# Tuning a nanobody against a Schistosoma protein

The target is a DUF6451 domain-containing protein from Schistosoma, possibly a single domain of it: MEDVKTFTYLGSMIDERGGSDADVKARTSKARATYLQLRNVWNSEQLSTNTRVRIFNTNVKTVLLYGAETWRTTKAIIQKIQMFINSCLRKILQIRWPNTINNNVLWERTNQIPVEEEIRRKRWKWIGHT

The starting nanobody is: EVQLLESGGGLVQPGGSLRLSCAASGFTISDYAMSWVRQAPGKGPEWVSGIDFFLGDTYYADSVKGRFTISRDNSKNTLYLQMNSLRAEDTAVYYCAKFDYYGGGPTIDYRGQGTLVTVSS

Here is the predicted structure of the unmutated complex.
């Protein structure tokens, strides 16, 4: 088992200890702030659900997933990101406790795919440009 | 291992107050949505209050709005429920629950034995 020199690992935030967790927390914090700045969009009675989801994808999700193609994605990291997205989507659909729907229905209604697949697609595009 | 330990229940008169605690271990409480669920004798479980993960938006059942306050202390990894203006209908076993939005959908996982709140004159 060889230990690849850390130059490549230092150039990416591939760190199972807490570096990736800290980066994910920073990304979710920035994405949450962006979500809150757009509260008039989410509360608008004049905007369709499809329009709100498009604005979420363009403004919030892009902040959340910035640089995700370089992450070492563990189950825990994927779970945290997916939970953030699912929570925002439920708020956009105005689905509140205790009335909830399962994730598959949520994703069908919002034209979303699991975030693990989104990151995989971003990674392939990133590899194709390097 | 995930563990949730509820405490702070007891016997209290109508109009009184109690603060429930839920000490969490095996996970970081601020990474998950957390809730309080209660079960009165002979009744099914009733969702009481929730606190969303991350920045901590709070939610309440209509029956407790204005009387109960959910909160957390991340440094102690502990969830709280401050219950004021208690009524006889608040008598129940109170459980804290970890909410999981990952996978097939949100689930509530009840941990420990709960803590009994009895409101009686």
């Amino acid at each position: 088992m060889e230990d690849v020199k850390t130059f490549t690992y230092l150039g990416s935030m591939i760190d199972e200890r807490g570096g990736s967790d800290a980066d994910v927390k920073a990304r979710t914090s920035k994405a949450r702030a962006t979500y809150l700045q757009l509260r008039n969009v989410w509360n608008s009675e004049q905007l369709s659900t499809n329009t709100r989801v498009r604005i979420f994808n363009t403004n919030v999700k892009t902040v959340l997933l910035y640089g995700a193609e370089t992450w070492r994605t563990t189950k825990a990291i994927i779970q945290k990101i997916q939970m953030f997205i699912n929570s925002c989507l439920r708020k956009i659909l105005q689905i509140r406790w205790p009335n909830t729907i399962n994730n598959n229905v949520l994703w069908e209604r919002t034209n979303q795919i699991p975030v693990e697949e989104e990151i995989r697609r971003k990674r392939w595009k990133w590899i194709g440009h390097t | 291992e995930v563990q949730l330990l509820e405490s702070g229940g007891g016997l209290v008169q109508p109009g009184g107050s109690l603060r429930l605690s839920c000490a969490a271990s095996g996970f970081t409480i601020s990474d998950y949505a957390m809730s309080w669920v209660r079960q009165a004798p002979g009744k099914g479980p009733e969702w009481v209050s929730g606190i969303d993960f991350f920045l901590g938006d709070t939610y309440y059942a209509d029956s407790v709005k204005g009387r109960f306050t959910i909160s957390r202390d991340n440094s102690k990894n502990t969830l709280y429920l401050q219950m004021n203006s208690l009524r006889a209908e608040d008598t129940a076993v109170y459980y804290c629950a970890k909410f999981d939005y990952y996978g097939g959908g949100p689930t509530i996982d009840y941990r420990g034995q709960g803590t009994l709140v009895t409101v009686s004159s």

Every structure and outcome here is a computed prediction, not a measurement.

## 1. Ser35→Ile/Tyr102→Arg/Gly103→Thr

True or false: these mutations in the nanobody's CDR1 and CDR3 loops strengthen binding. False; predicted binding gets weaker. Neither this candidate nor the starting design docks convincingly, so contacts cannot say why. The start remains the incumbent, the best design so far.

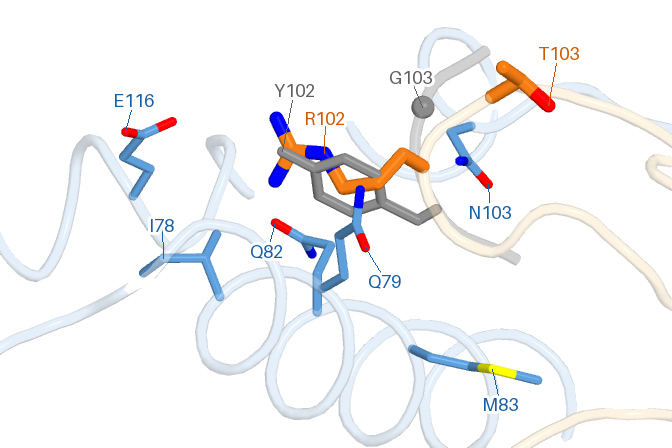
Tyr102→Arg/Gly103→Thr near target Gln79, Gln82 and Asn103, with old side chains gray, new ones orange and target residues blue. Dashes in these pictures mark polar contacts in a single prediction; the text counts only contacts that most of the models share.

## 2. Phe53→Ile/Asp100→Trp

Does this pair make the nanobody a weaker binder? Yes, a weaker one in the model. Trading an aromatic ring for a branched chain in CDR2, and a charge for a large ring in CDR3, still yields no reliable binding position.

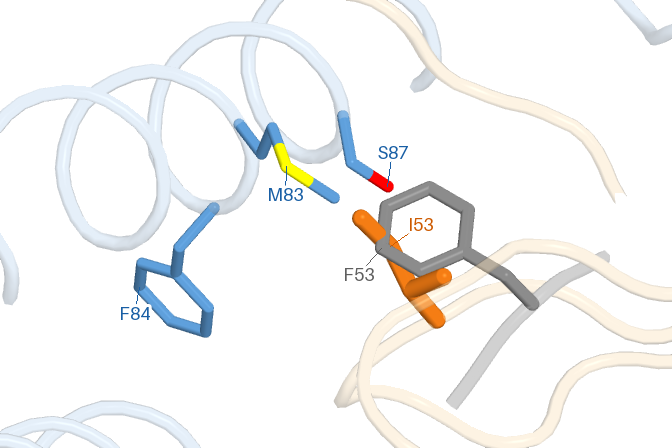
Phe53→Ile beside target Met83, Phe84 and Ser87.

## 3. Tyr59→Arg/Phe99→Arg/Gly103→Lys

Which word fits this candidate's binding, stronger or weaker? Weaker, by prediction. Adding three positive charges across CDR2 and CDR3 leaves the docking uncertain, with no contacts to interpret.

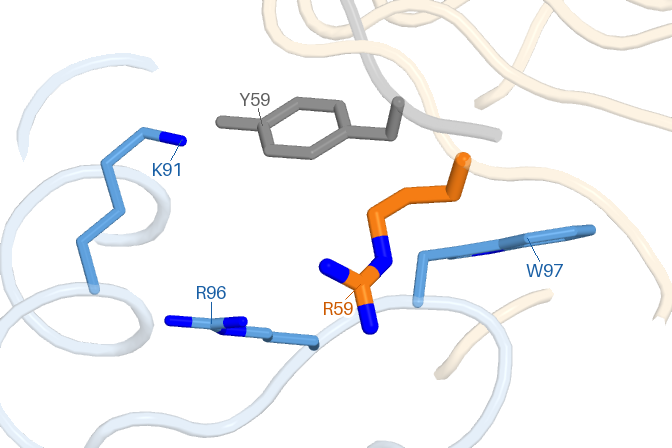
Tyr59→Arg near target Lys91, Arg96 and Trp97.

## 4. Phe53→Asp/Phe54→Gly/Tyr101→Asp

How do these mutations affect the thermodynamic favorability of binding? It is predicted to go down. CDR2 and CDR3 shed three aromatic rings and gain two acids, but the complex remains unresolved.

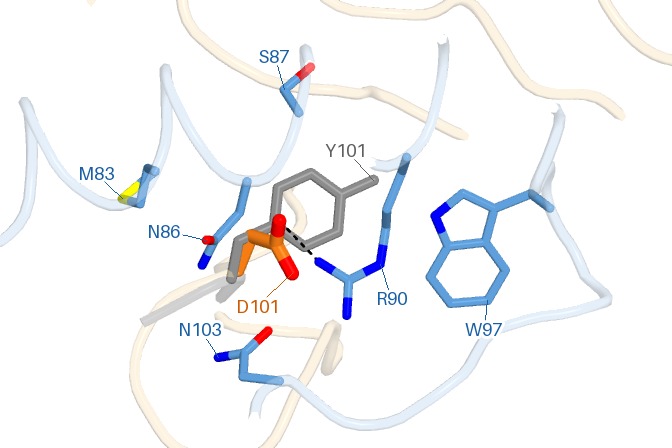
Tyr101→Asp near target Asn86, Arg90 and Asn103.

## 5. Phe53→Asn/Phe54→Ala

True or false: shrinking these CDR2 residues strengthens binding. True, predicted binding improves, and this candidate becomes the incumbent.

A well-defined complex appears where there was none. Both new residues make backbone hydrogen bonds to target Arg32. Asn53 also bonds to target Ser87, while Ala54 bonds to that serine through its backbone and nestles against it and Cys88. Smaller side chains may let the loop approach the target's helices, though neither mutation is tested alone.

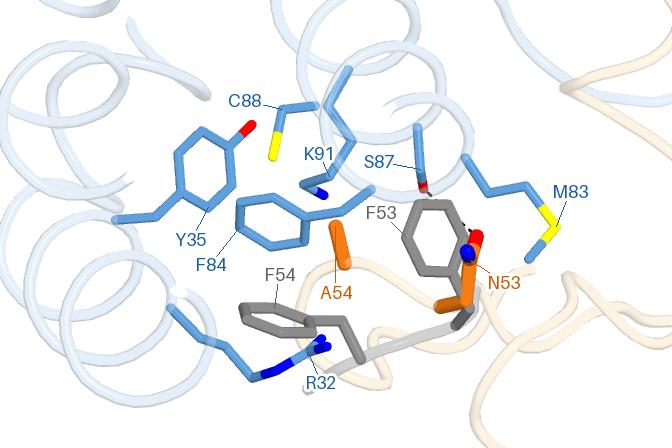
Phe53→Asn/Phe54→Ala near target Arg32, Ser87 and Cys88, with the old binder laid onto the new pose.

## 6. Asn53→Ser/Ala54→Glu/Tyr102→Thr

Might these CDR2 and CDR3 mutations make a weaker binder? Yes, a far weaker one by prediction, with no dependable docking. Glutamate may not fit where Ala54 meets the helix, and serine may miss Asn53's bond to target Ser87. Threonine also lacks the ring that Tyr102 rests against target Gln79 and Gln82.

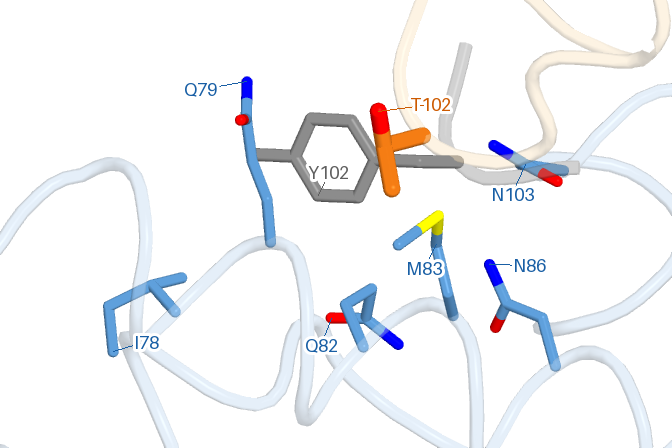
Tyr102→Thr beside target Gln79, Gln82 and Met83.

## 7. Asn53→Trp/Asp57→Glu/Tyr101→Asp

Stronger or weaker: which describes this candidate? Weaker, in the model.

In CDR2, Trp53 trades asparagine's hydrogen bonds for packing against target Thr28, Lys80, Met83 and Phe84. Glu57 keeps Asp57's charge but loses its salt bridges to target Arg39 and Lys91, and binder Asp52 loses its bridge to that lysine too. In CDR3, Asp101 gains a salt bridge to target Arg90, apparently too little to compensate.

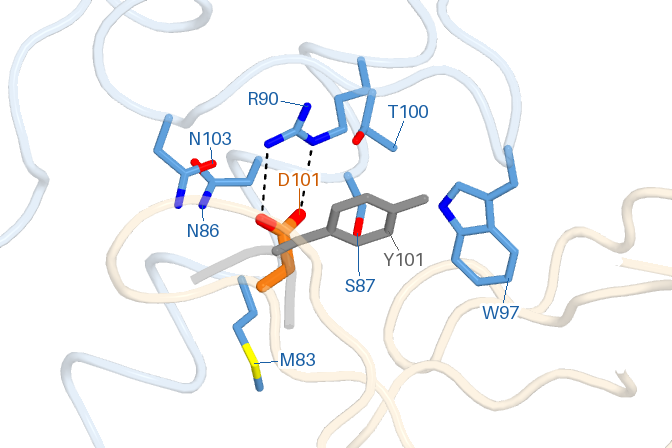
Tyr101→Asp beside target Asn86, Arg90 and Asn103.

## 8. Asp31→Asn/Leu55→Ile/Phe99→Met

What does one mutation in each CDR do to the favorability of binding? It falls sharply in the prediction, and the docking becomes uncertain. Neutral asparagine cannot reproduce Asp31's salt bridge to target Lys80, and isoleucine's different branching may disturb Leu55's fit against target Tyr35 and Leu36. Binder Phe99 only grazes target Trp97 in the incumbent.

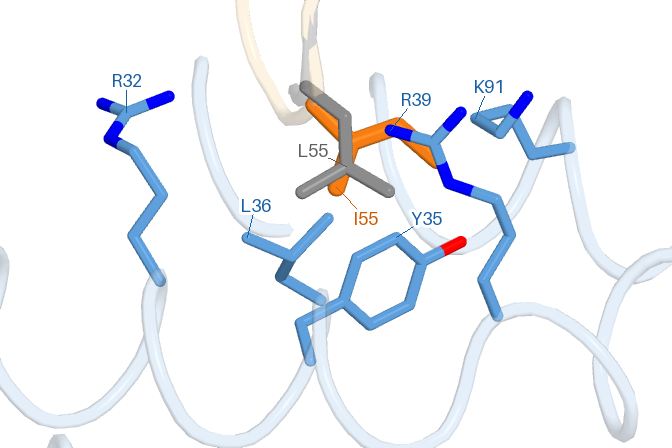
Leu55→Ile near target Tyr35 and Leu36, with the candidate laid onto the incumbent's pose.

## 9. Asn53→His/Tyr101→Trp/Gly104→His

True or false: enlarging these CDR2 and CDR3 residues strengthens binding. False; predicted binding gets much weaker, and no clear complex emerges. In the incumbent, Asn53 bonds to target Arg32 and Ser87, Tyr101 bonds to target Asn86 and Asn103, and Gly104 brushes a target loop. Extra bulk may crowd these close approaches.

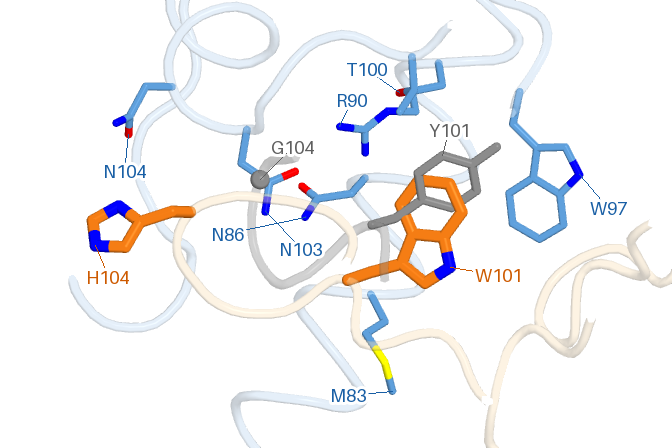
Tyr101→Trp/Gly104→His near target Asn86, Arg90 and Asn103.

## 10. Gly56→Tyr/Tyr101→Asp/Gly104→Pro

Is the nanobody a weaker binder with these mutations? Not weaker; far stronger, in fact, by prediction. All three are carried forward.

In CDR2, Gly56 has no steady contact, whereas Tyr56 lies against target Arg32 and hydrogen-bonds to it. In CDR3, Asp101 replaces tyrosine's packing against target Arg90 with a salt bridge. Pro104 turns glycine's glancing contact into backbone-to-backbone hydrogen bonds with target Asn103 and Asn104, perhaps by stiffening the loop. Asp101 also appears in the unsuccessful candidate 7, so the credit stays with the combination.

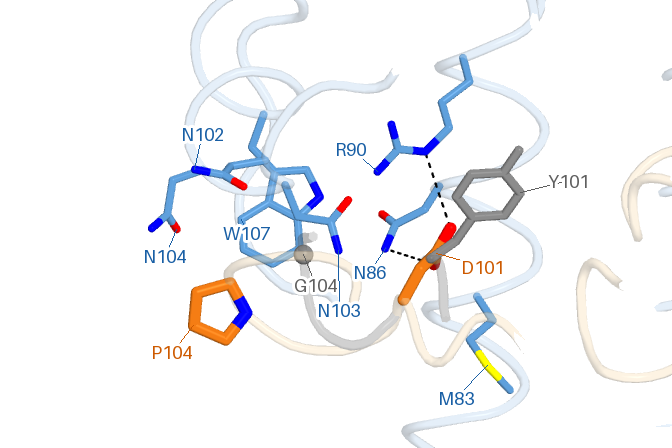
Tyr101→Asp/Gly104→Pro beside target Arg90, Asn103 and Asn104.

## 11. Leu55→Arg/Pro104→His

Is stronger or weaker the word for this pair? Much weaker, as modelled, with no trustworthy binding position. In CDR2, Leu55 sits against target Tyr35, Leu36 and Lys91, where a positive arginine probably suits neither the hydrophobic surface nor the lysine. In CDR3, histidine gives up proline's rigidity at the backbone bonds.

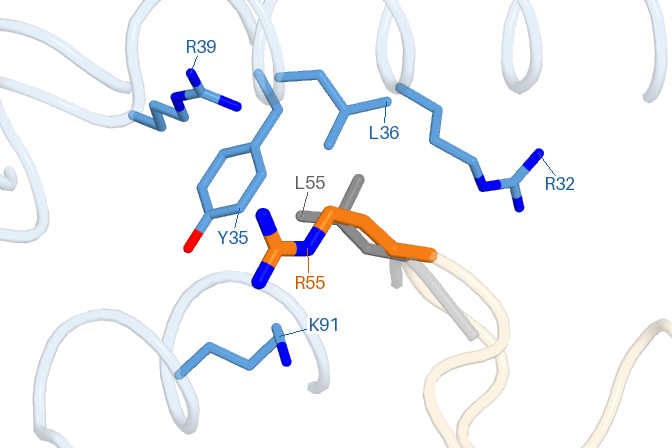
Leu55→Arg near target Tyr35, Leu36 and Lys91.

## 12. Asn53→Gln/Pro104→Gly/Pro106→Tyr

How does the favorability of binding respond to these mutations? Its computed value drops steeply.

In CDR2, the longer Gln53 hydrogen-bonds to the backbone of target Met83 instead of to Ser87, and binder Asp57 loses its bridge to target Arg39. In CDR3, Gly104 loses proline's backbone bonds. Tyr106 expands a light contact into packing against target Arg90, Trp97 and Thr100, which seems not to repay the polar losses.

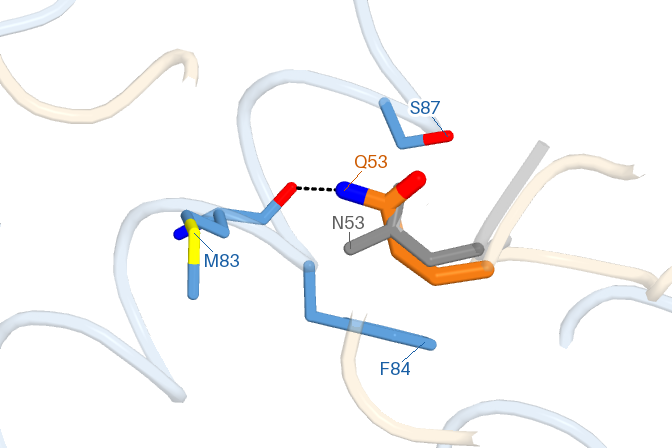
Asn53→Gln beside target Met83, Phe84 and Ser87.

## 13. Met34→Phe/Phe99→Ile/Gly105→Ser

True or false: these CDR1 and CDR3 mutations strengthen binding. True, modelled binding improves, giving a new incumbent.

The contacts explain little. Like their predecessors, Ile99 leans on target Trp97, Phe34 skims it, and Ser105 hardly reaches target Asn102 and Asn103. Elsewhere, binder Asp52 gains contact with target Trp97, while Pro104 loses its bond to target Asn104. A subtle reshaping of the loops is possible.

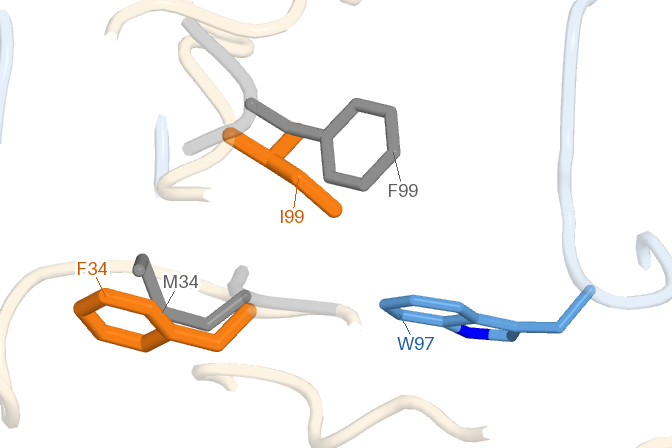
Met34→Phe/Phe99→Ile near target Trp97.

## 14. Gly50→Tyr/Ala54→Thr/Pro104→Asn

Do these mutations leave a weaker binder? Yes, predicted binding is weaker.

In CDR2, Tyr50 presses on target Trp97, which glycine scarcely reaches, but binder Ala33, Asp52 and Tyr59 lose their packing there, suggesting displacement. Thr54 touches more of the target helix than alanine yet loses the backbone bond to Ser87. In CDR3, Asn104 keeps the bond to target Asn103.

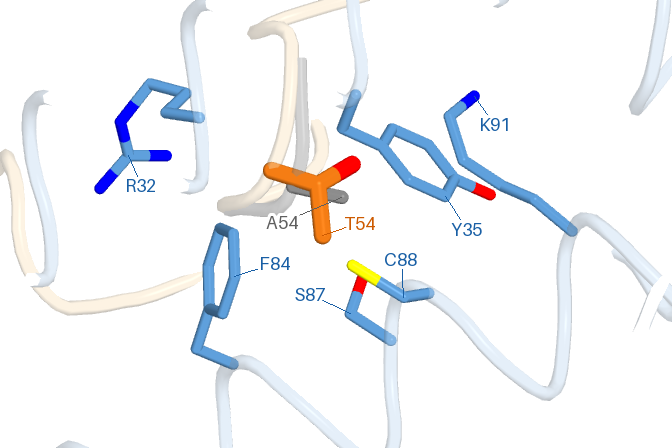
Ala54→Thr beside target Phe84, Ser87, Cys88 and Lys91.

## 15. Gly50→Ser/Asn53→Phe/Asp101→Leu

Which word suits this candidate, stronger or weaker? Far weaker, by prediction.

Phe53 in CDR2 and Leu101 in CDR3 retain backbone bonds and pack against the target, but their nonpolar side chains forfeit the hydrogen bond to target Ser87 and the salt bridge to Arg90, respectively. Binder Tyr56 also loses its bond to target Arg32, while Ser50, like glycine, just grazes target Trp97. Hydrophobic contact looks a poor substitute for polar pairing here.

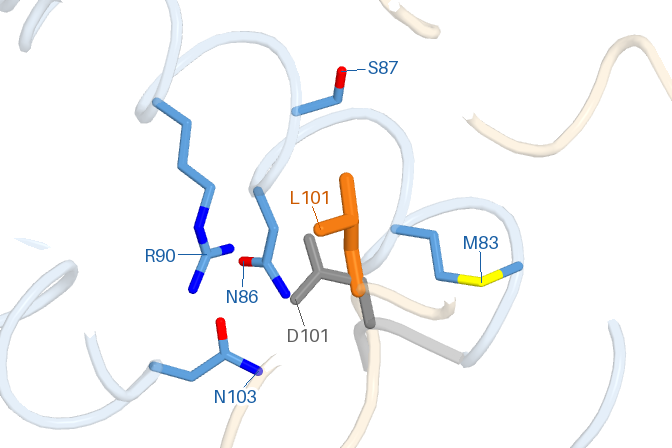
Asp101→Leu beside target Asn86, Ser87 and Arg90.

## 16. Tyr56→Ser/Asp57→Gly/Pro106→Ile

What happens to the favorability of binding with these mutations? It is predicted to go down a long way.

Trimming CDR2 removes Tyr56's hold on target Arg32 and Asp57's bridges to target Arg39 and Lys91. In CDR3, Ile106 meets target Thr100 and Asn102, whereas proline rests on Arg90. The whole nanobody shifts, and its Asn53 loses the bond to target Arg32, suggesting that the trimmed side chains act as anchors.

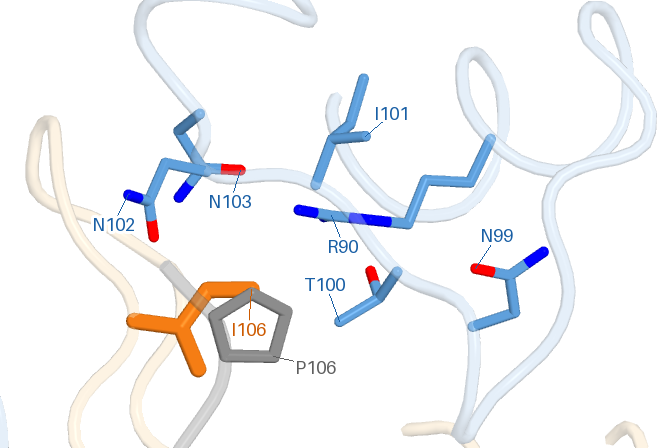
Pro106→Ile near target Arg90, Thr100 and Asn102.

## What this target wants

The best design is candidate 13, predicted to bind far better than the start and with a confidently modelled interface. It combines the mutations of candidates 5, 10 and 13: EVQLLESGGGLVQPGGSLRLSCAASGFTISDYAFSWVRQAPGKGPEWVSGIDNALYDTYYADSVKGRFTISRDNSKNTLYLQMNSLRAEDTAVYYCAKIDDYGPSPTIDYRGQGTLVTVSS

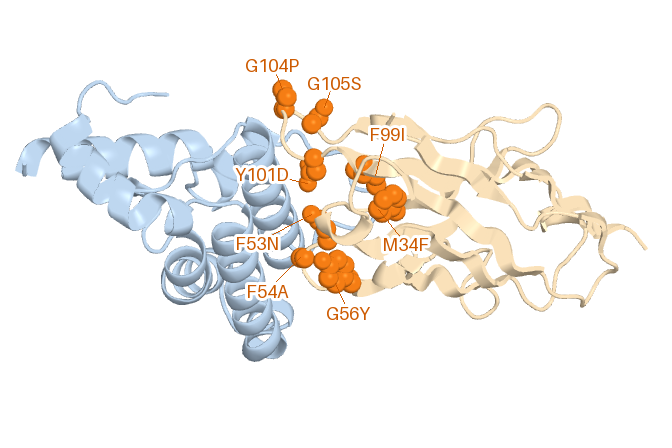
The final complex, with the target pale blue, the binder pale orange and side chains that differ from the start as orange spheres.

The predictions favor acids facing the target's positively charged helices: binder Asp31 at Lys80, Asp52 at Lys91, Asp57 at Arg39 and Lys91, and Asp101 at Arg90.

In CDR2, they favor a compact, polar Asn53 and a tiny Ala54 near target Arg32 and Ser87, followed by hydrophobic Leu55 against target Tyr35 and Leu36 and aromatic Tyr56 against Arg32. Binder Ala33, Trp47, Asp52, Tyr59 and Ile99 surround target Trp97. In CDR3, Tyr102's ring covers target Gln79, Gln82 and Met83, while rigid Pro104 pairs with the backbone of target Asn103.

Because every candidate changes several residues, these preferences are inferences. Still, the predictions disfavor enlarging Asn53 or Ala54, placing a positive charge at binder position 55, crowding target Trp97, and giving up salt bridges or hydrogen bonds for extra packing.